Engineer: The surface this binder covers is an exposed strand, with nearby helices and loops, on a DUF3219 family protein from Thalassobacillus devorans.

The target sequence, possibly a single domain, is: MEISMNDVRVNVDIQVFDQETNHIQVEFMVRGENEFHLFSNLLRENTFDIKVPEFDMDYKAKILSSSSSYNDQLTGDTPVRFSVELQEYDEENDSNWNATTATGVIGVQNWARTRALAELLQEKGILTKQEYDEKIRQVLDRDKEEMISFFTGEDRDFPQE

The starting 68-residue minibinder is: GRFRIIPLDPAPPGTLYEINIYSPTGGMTVLLNSQLFSTEVDVDDDEIEVEAYVPNTDEKVDYLVEKL

The predicted pose of the binder on its target:
């Protein structure tokens, strides 16, 4: 089936099509370094226009994920397989942000950043481990009732400060 | 083997990460929307080299790699 991505025509196999989410997955093969870079650069635009004339479809899409793979070395004739997952994109109502995923990533990063900062400050002689541990205890003691109320109360607002 | 790659830099909604995966048998490039937690890939080798960054920039992205 032929489709168009930003006016670039390609013959694809549609692997997945979900009308409720306007989610599609397409697969296609290209040959050689030039075509690999053409499609790779196109997909790096993040959002683009998709036309599927056979189904009378024309919409703006964003990439959920894509992969391109090749065996051996990428040369002028190497087959490259693309697999692209797309979803219809509405810039004003893009509600597909996953807050749970973002919270998990932020949690891991804050763990690393907080520990690294404390260790650097100790290495520079600005604070000691004892001073840091004492400050943590002071903050916990200061805010303990507020923290407990937040995590145990069903209708409690975040502290108003 | 099969690998899971998790980008660790929080980013604005809709940011793409570029994950380049190299092995002795070939190469793979994954573009992953930041709304997804991770990507899973099948590679014919047991060892891979991974690089991650925001496309069209030199800005590197931290990541975790888990062999499944």
């Amino acid at each position: 089936m032929e489709i168009s991505m930003n006016d670039v025509r390609v013959n694809v196999d549609i692997q997945v099509f979900d009308q409720e989410t306007n989610h599609i997955q397409v697969e296609f093969m290209v040959r050689g370094e030039n075509e690999f870079h053409l499609f790779s650069n196109l997909l790096r635009e993040n959002t683009f226009d998709i036309k599927v004339p056979e189904f009378d479809m024309d919409y703006k899409a964003k990439i959920l994920s894509s992969s391109s793979s090749y065996n051996d070395q990428l040369t002028g004739d190497t087959p490259v397989r693309f697999s692209v997952e797309l979803q219809e994109y509405d810039e004003e109502n893009d509600s597909n942000w996953n807050a749970t995923t973002a919270t998990g990533v932020i949690g891991v990063q804050n763990w690393a950043r907080t520990r690294a900062l404390a260790e650097l400050l100790q290495e520079k002689g600005i604070l000691t481990k004892q001073e840091y541990d004492e400050k943590i205890r002071q903050v916990l003691d200061r805010d303990k009732e507020e923290m407990i109320s937040f995590f145990t109360g069903e209708d409690r607002d975040f502290p108003q400060e | 083997g099969r690998f899971r790659i998790i980008p660790l830099d929080p980013a604005p909604p809709g940011t793409l990460y570029e994950i380049n995966i190299y092995s002795p048998t070939g190469g793979m490039t994954v573009l992953l929307n930041s709304q997804l937690f991770s990507t899973e890939v099948d590679v014919d080798d047991d060892e891979i080299e991974v690089e991650a960054y925001v496309p069209n920039t030199d800005e590197k992205v931290d990541y975790l790699v888990e062999k499944l």

Analyst: The binder's third strand pairs with the target's strand through backbone hydrogen bonds, while its loops reach the helices. All structures and binding effects here are computed predictions, not laboratory measurements.

Engineer: Is the candidate with methionine in place of the binder's Thr29 worse at binding than the starting design?

Analyst: Yes, it is predicted to be far worse. Thr29 pairs its backbone with the target's Ser68. With methionine there is no reliable placement of the binder, so contacts cannot explain the drop.

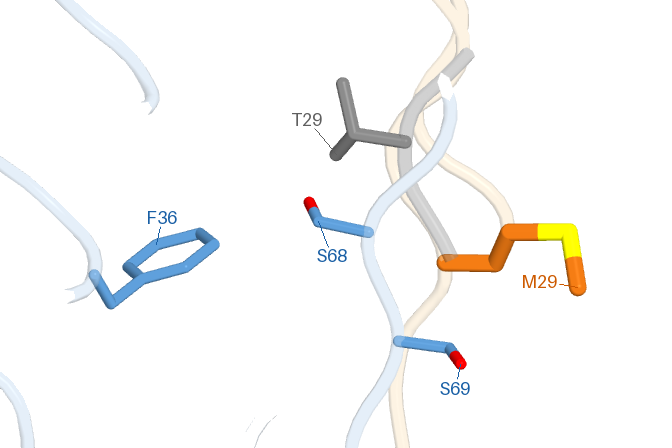
Methionine in place of Thr29 near the target's Phe36, Ser68 and Ser69, with the old side chain gray, the new one orange and target residues blue. In every panel, a dashed line is a polar contact in that particular model; only those that persist from model to model count as bonds in the text.

Engineer: Categorise histidine in place of Leu16: affinity-enhancing, affinity-reducing or neutral?

Analyst: Affinity-reducing, in the prediction. Leu16, on the second strand, rests against the target's Asn46 and Ile63. A polar ring may suit Ile63 less well, though the new pose is uncertain.

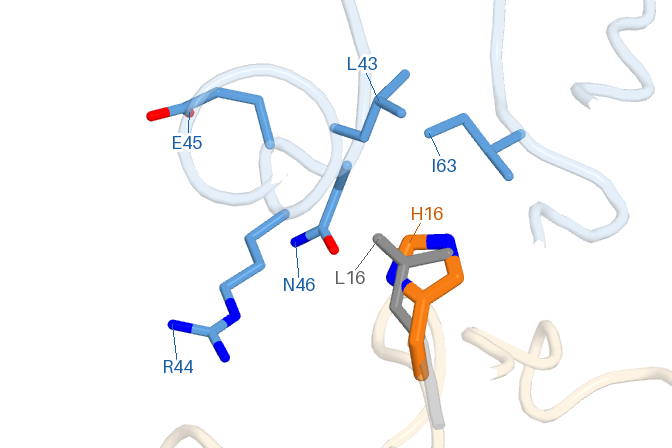
Histidine in place of Leu16, near the target's Asn46 and Ile63.

Engineer: What's the verdict on threonine in place of Leu8, phenylalanine in place of Leu16 and serine in place of Phe37?

Analyst: Unfavourable, with much weaker predicted binding. Besides Leu16, this alters two loop residues that lie on a target helix: Leu8 on Val108 and Gln109, Phe37 on Thr101 and Val105. No dependable pose emerges, and the blame can't be divided.

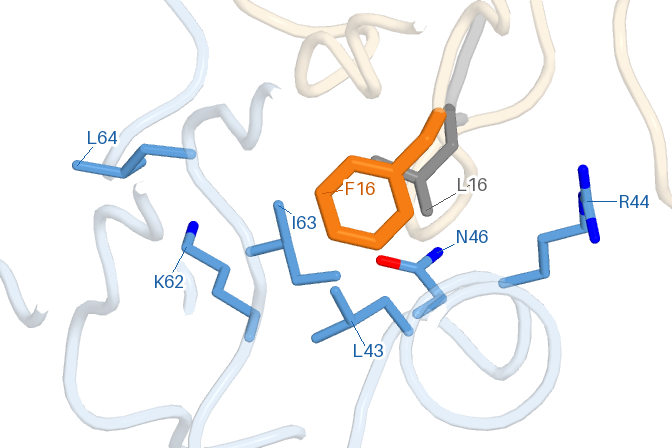
Phenylalanine in place of Leu16, laid onto the earlier pose near the target's Asn46 and Ile63.

Engineer: How does threonine in place of Leu31 look for binding?

Analyst: Poor; predicted binding deteriorates. Leu31 pairs with the target's Ser66 and leans on Leu43 and Arg44. Threonine's pose is uncertain, but it is probably too short and polar to cover that patch.

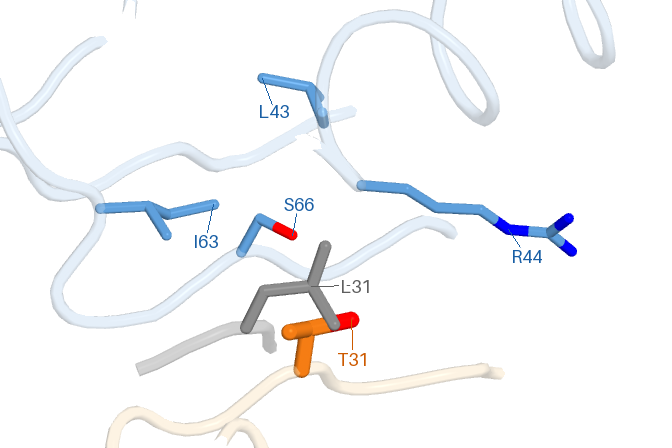
Threonine in place of Leu31, near the target's Leu43, Arg44 and Ser66.

Engineer: With asparagine in place of Leu8, aspartate in place of Leu31 and valine in place of Leu32, does the binder bind more tightly?

Analyst: No; predicted binding is far weaker, with no trustworthy pose. Leu32 only grazes the target's Leu64 and Ser65. A charge beside the target's Leu43 could be costly, but this candidate doesn't isolate it.

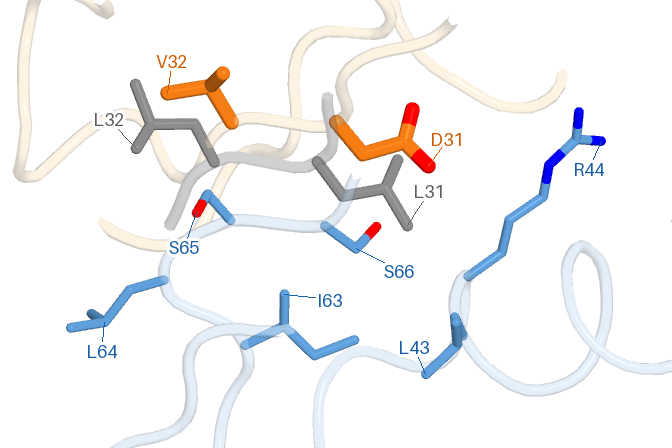
Aspartate in place of Leu31 and valine in place of Leu32, near the target's Leu43, Arg44, Leu64 and Ser65.

Engineer: With aspartate in place of Glu18, lysine in place of Gly27 and phenylalanine in place of Met28, does it still hold on as well?

Analyst: No, it is predicted to hold less well. The three positions keep their respective contacts with the target's Arg44, Tyr70 and Ser69. Elsewhere, the binder's Leu8 loses its Val108 contact and Gln109 hydrogen bond, and its Gly14 loses a bond to Asn46. Which replacement is responsible is unclear.

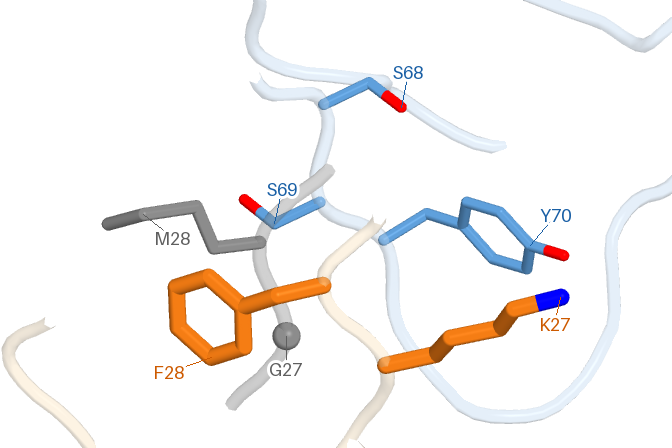
Lysine in place of Gly27 and phenylalanine in place of Met28, near the target's Ser68, Ser69 and Tyr70.

Engineer: Is the candidate with leucine in place of Asn33, serine in place of Pro55 and tyrosine in place of Asn56 worse than the running best?

Analyst: Yes, worse in the prediction, and its pose is unresolved. Asn33 pairs with the target's Leu64 and hydrogen-bonds to the Ile63 backbone, which leucine's side chain cannot do. That may matter, though the other two positions, which skim the target's Arg44, change too.

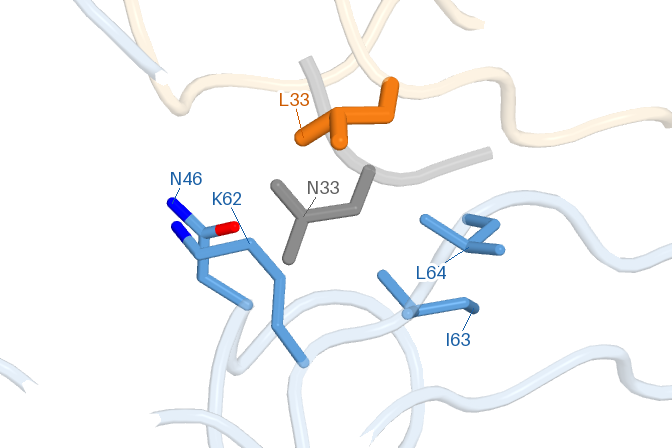
Leucine in place of Asn33, near the target's Ile63 and Leu64.

Engineer: How would you categorise alanine in place of Pro7, glutamate in place of Leu8 and glutamine in place of Pro55?

Analyst: Strongly affinity-reducing, as modelled. Both prolines hardly reach the target, while Leu8 sits on its Val108. Losing prolines might loosen the binder, but without a credible pose the cause stays open.

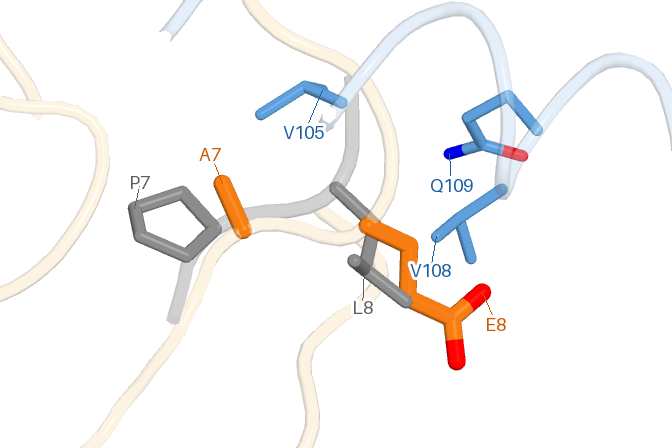
Glutamate in place of Leu8 and alanine in place of Pro7, laid onto the earlier pose near the target's Val105, Val108 and Gln109.

Engineer: What's the verdict on lysine in place of Gly27 alone?

Analyst: Favourable: predicted binding improves, making this the running best. The backbone bond to the target's Tyr70 stays, and lysine now lies against that residue, plausibly through its long hydrocarbon stem. The pose shifts: the binder's Thr25 gains contact with Asn71, its Leu16 leaves Asn46, and its Leu8 moves from Val108 toward Arg113.

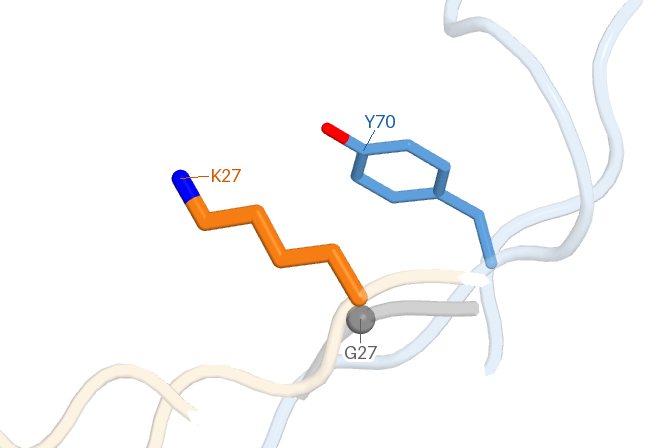
Lysine in place of Gly27, beside the target's Tyr70.

Engineer: How does valine in place of Leu8 look?

Analyst: Unremarkable, with predicted binding about unchanged. Leu8 touches the target's Arg113 and bonds to it through the backbone. Valine only brushes Gln109 and Arg113, so those contacts seem dispensable.

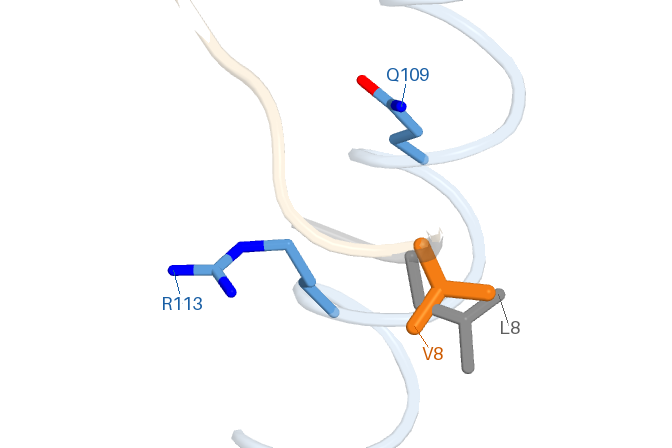
Valine in place of Leu8, near the target's Gln109 and Arg113.

Engineer: Does glutamine in place of Leu8 give tighter binding?

Analyst: No, predicted binding is essentially the same. Glutamine keeps both contacts with the target's Arg113 and adds a hydrogen bond, perhaps worth little where water competes. Leu8 stays.

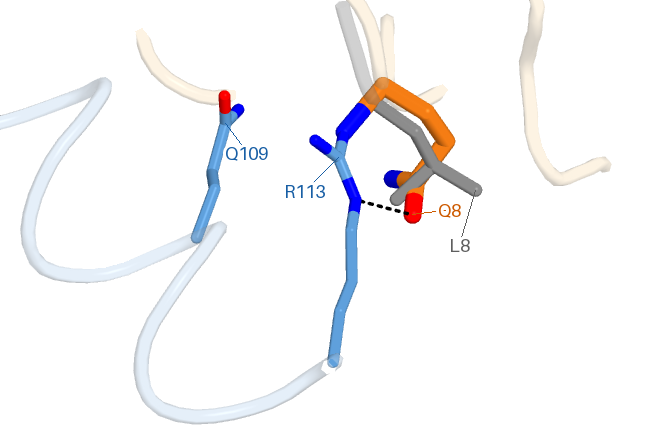
Glutamine in place of Leu8, near the target's Gln109 and Arg113.

Engineer: With alanine in place of Glu18, does the binder hold on as well as before?

Analyst: No, less well in the prediction. Glu18, on the second strand, forms a salt bridge with the target's Arg44. Alanine makes no lasting contact, suggesting that the charge pair matters.

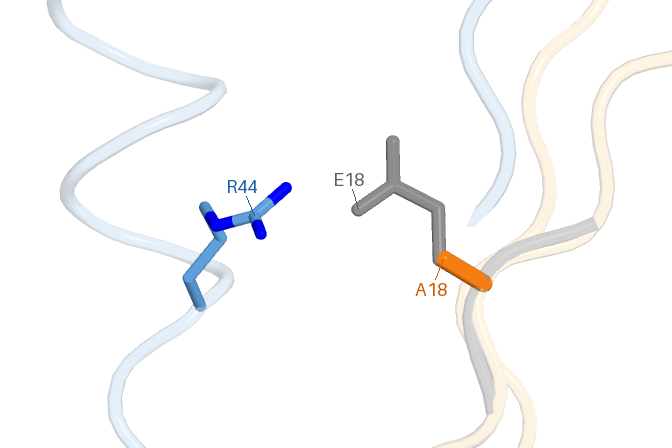
Alanine in place of Glu18, near the target's Arg44.

Engineer: Is the candidate with glutamate in place of Asp62 worse than the running best?

Analyst: No, they're predicted to be comparable. Either acid at this loop position forms a salt bridge with the target's Arg113, so length seems unimportant. Asp62 stays.

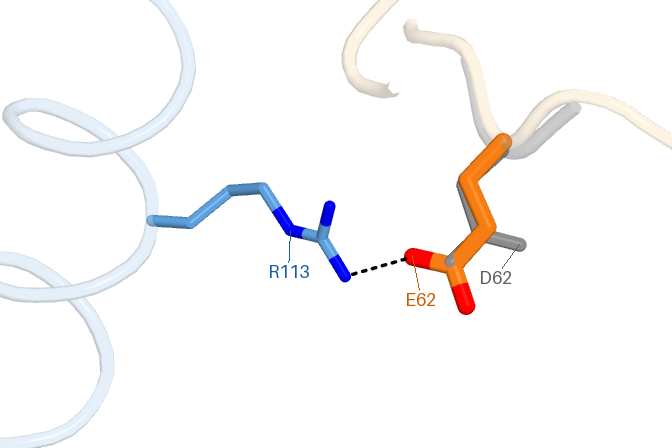
Glutamate in place of Asp62, near the target's Arg113.

Engineer: Which category fits aspartate in place of Gln35?

Analyst: Affinity-neutral, as computed, so it isn't kept. This loop glutamine hydrogen-bonds to the target's Lys62 and touches Thr101. Aspartate merely skims Thr101 and Val105, implying that glutamine's contacts add little.

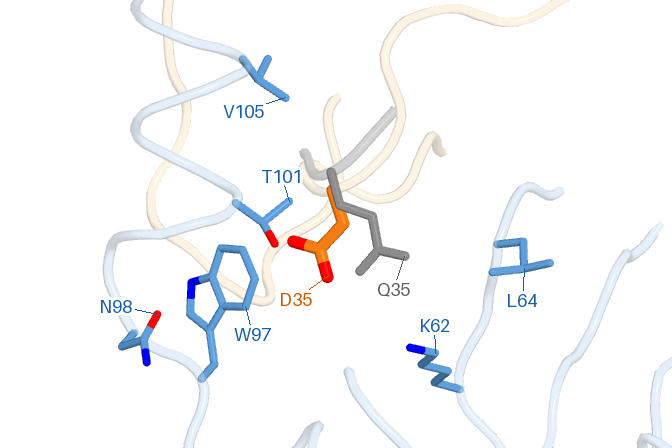
Aspartate in place of Gln35, near the target's Lys62, Thr101 and Val105.

Engineer: What's the verdict on methionine in place of Thr29, threonine in place of Phe37 and aspartate in place of Pro55?

Analyst: Favourable: predicted binding improves, and all three enter the running best. In a shifted pose, Met29 keeps the bond to the target's Ser68 and lies against Arg44. Asp55 forms a salt bridge with that arginine, where proline had no steady contact. Position 37 has no steady contact before or after. No single replacement earns the credit, and since methionine alone did badly in the starting design, its effect seems to depend on context.

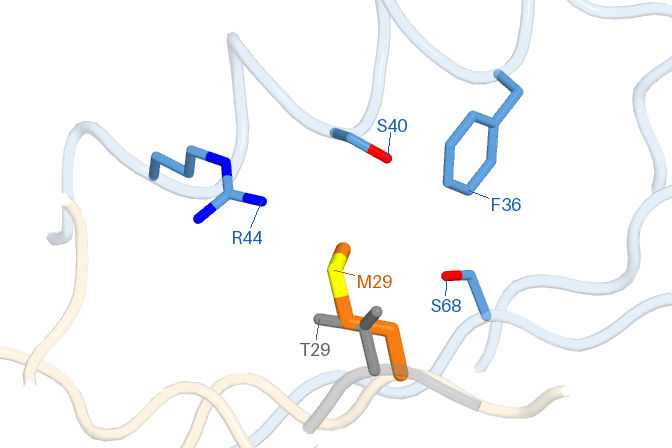
Methionine in place of Thr29, near the target's Phe36, Ser40, Arg44 and Ser68.

Engineer: How does alanine in place of Gly26 look?

Analyst: Very poor; predicted binding deteriorates sharply. Gly26, on the third strand, lightly touches the target's Tyr70, Asn71 and Asp72, and alanine still grazes the first two. The binder's Gly14 loses its Asn46 bond, while its Gln35 gains contact with Leu64. These small changes hardly explain the drop; the backbone may need a shape that favours glycine.

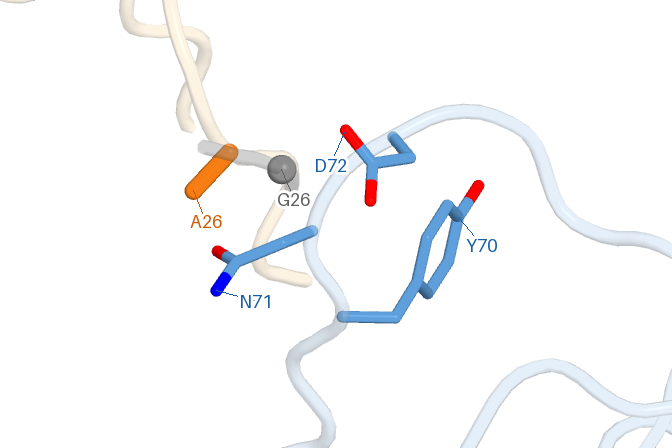
Alanine in place of Gly26, near the target's Tyr70, Asn71 and Asp72.

Engineer: With lysine in place of Gln35, does the binder bind more tightly than the running best?

Analyst: Yes, it is predicted to, and lysine is kept. Glutamine by now scarcely meets the target's Lys62, whereas lysine hydrogen-bonds to Gln87, probably helped by its reach. The pose shifts too: the binder's Leu8 regains Val108, its Pro13 meets Ser95, and its Gly14 bonds to Lys62 instead of Asn46.

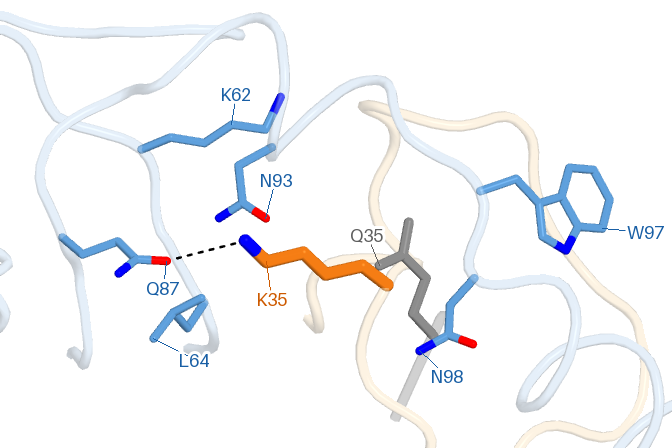
Lysine in place of Gln35, near the target's Lys62 and Gln87.

Engineer: Which design is best overall?

Analyst: That one, carrying Lys27, Met29, Lys35, Thr37 and Asp55. It is predicted to bind far better than the start, with a confidently modelled interface.

Its sequence is: GRFRIIPLDPAPPGTLYEINIYSPTGKMMVLLNSKLTSTEVDVDDDEIEVEAYVDNTDEKVDYLVEKL

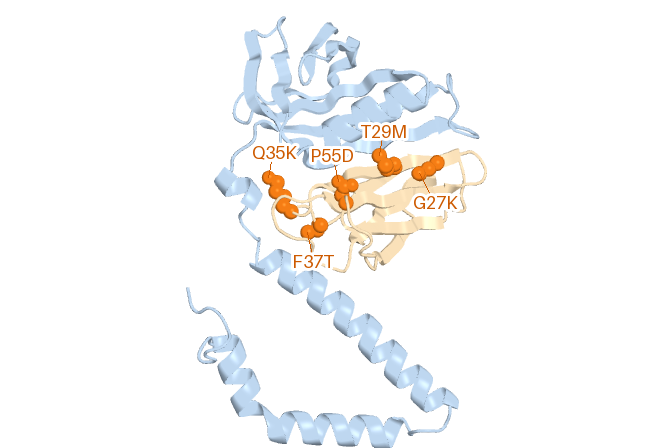
The final complex, target pale blue and binder pale orange, with side chains that differ from the start as orange spheres.

Engineer: What does this target want from a binder?

Analyst: The predictions favour a strand whose positions 25, 27, 29, 31 and 33 pair with the target's Asp72, Tyr70, Ser68, Ser66 and Leu64. They favour leucines at binder positions 16 and 31, covering the target's Ile63 and Leu43, and long side chains at 27 and 35, where lysines reach Tyr70 and Gln87.

The target's arginines appear to suit acids: Glu18 at Arg44, and either acid at position 62 for Arg113. The binder's Asp55 and Met29 also meet Arg44, but are supported only together with Thr37. Position 8 tolerates valine or glutamine once Lys27 is present.

The predictions argue against polar replacements at 16 or 31, removing the acid at 18, enlarging Gly26 and, less certainly, giving up the hydrogen-bonding side chain of Asn33.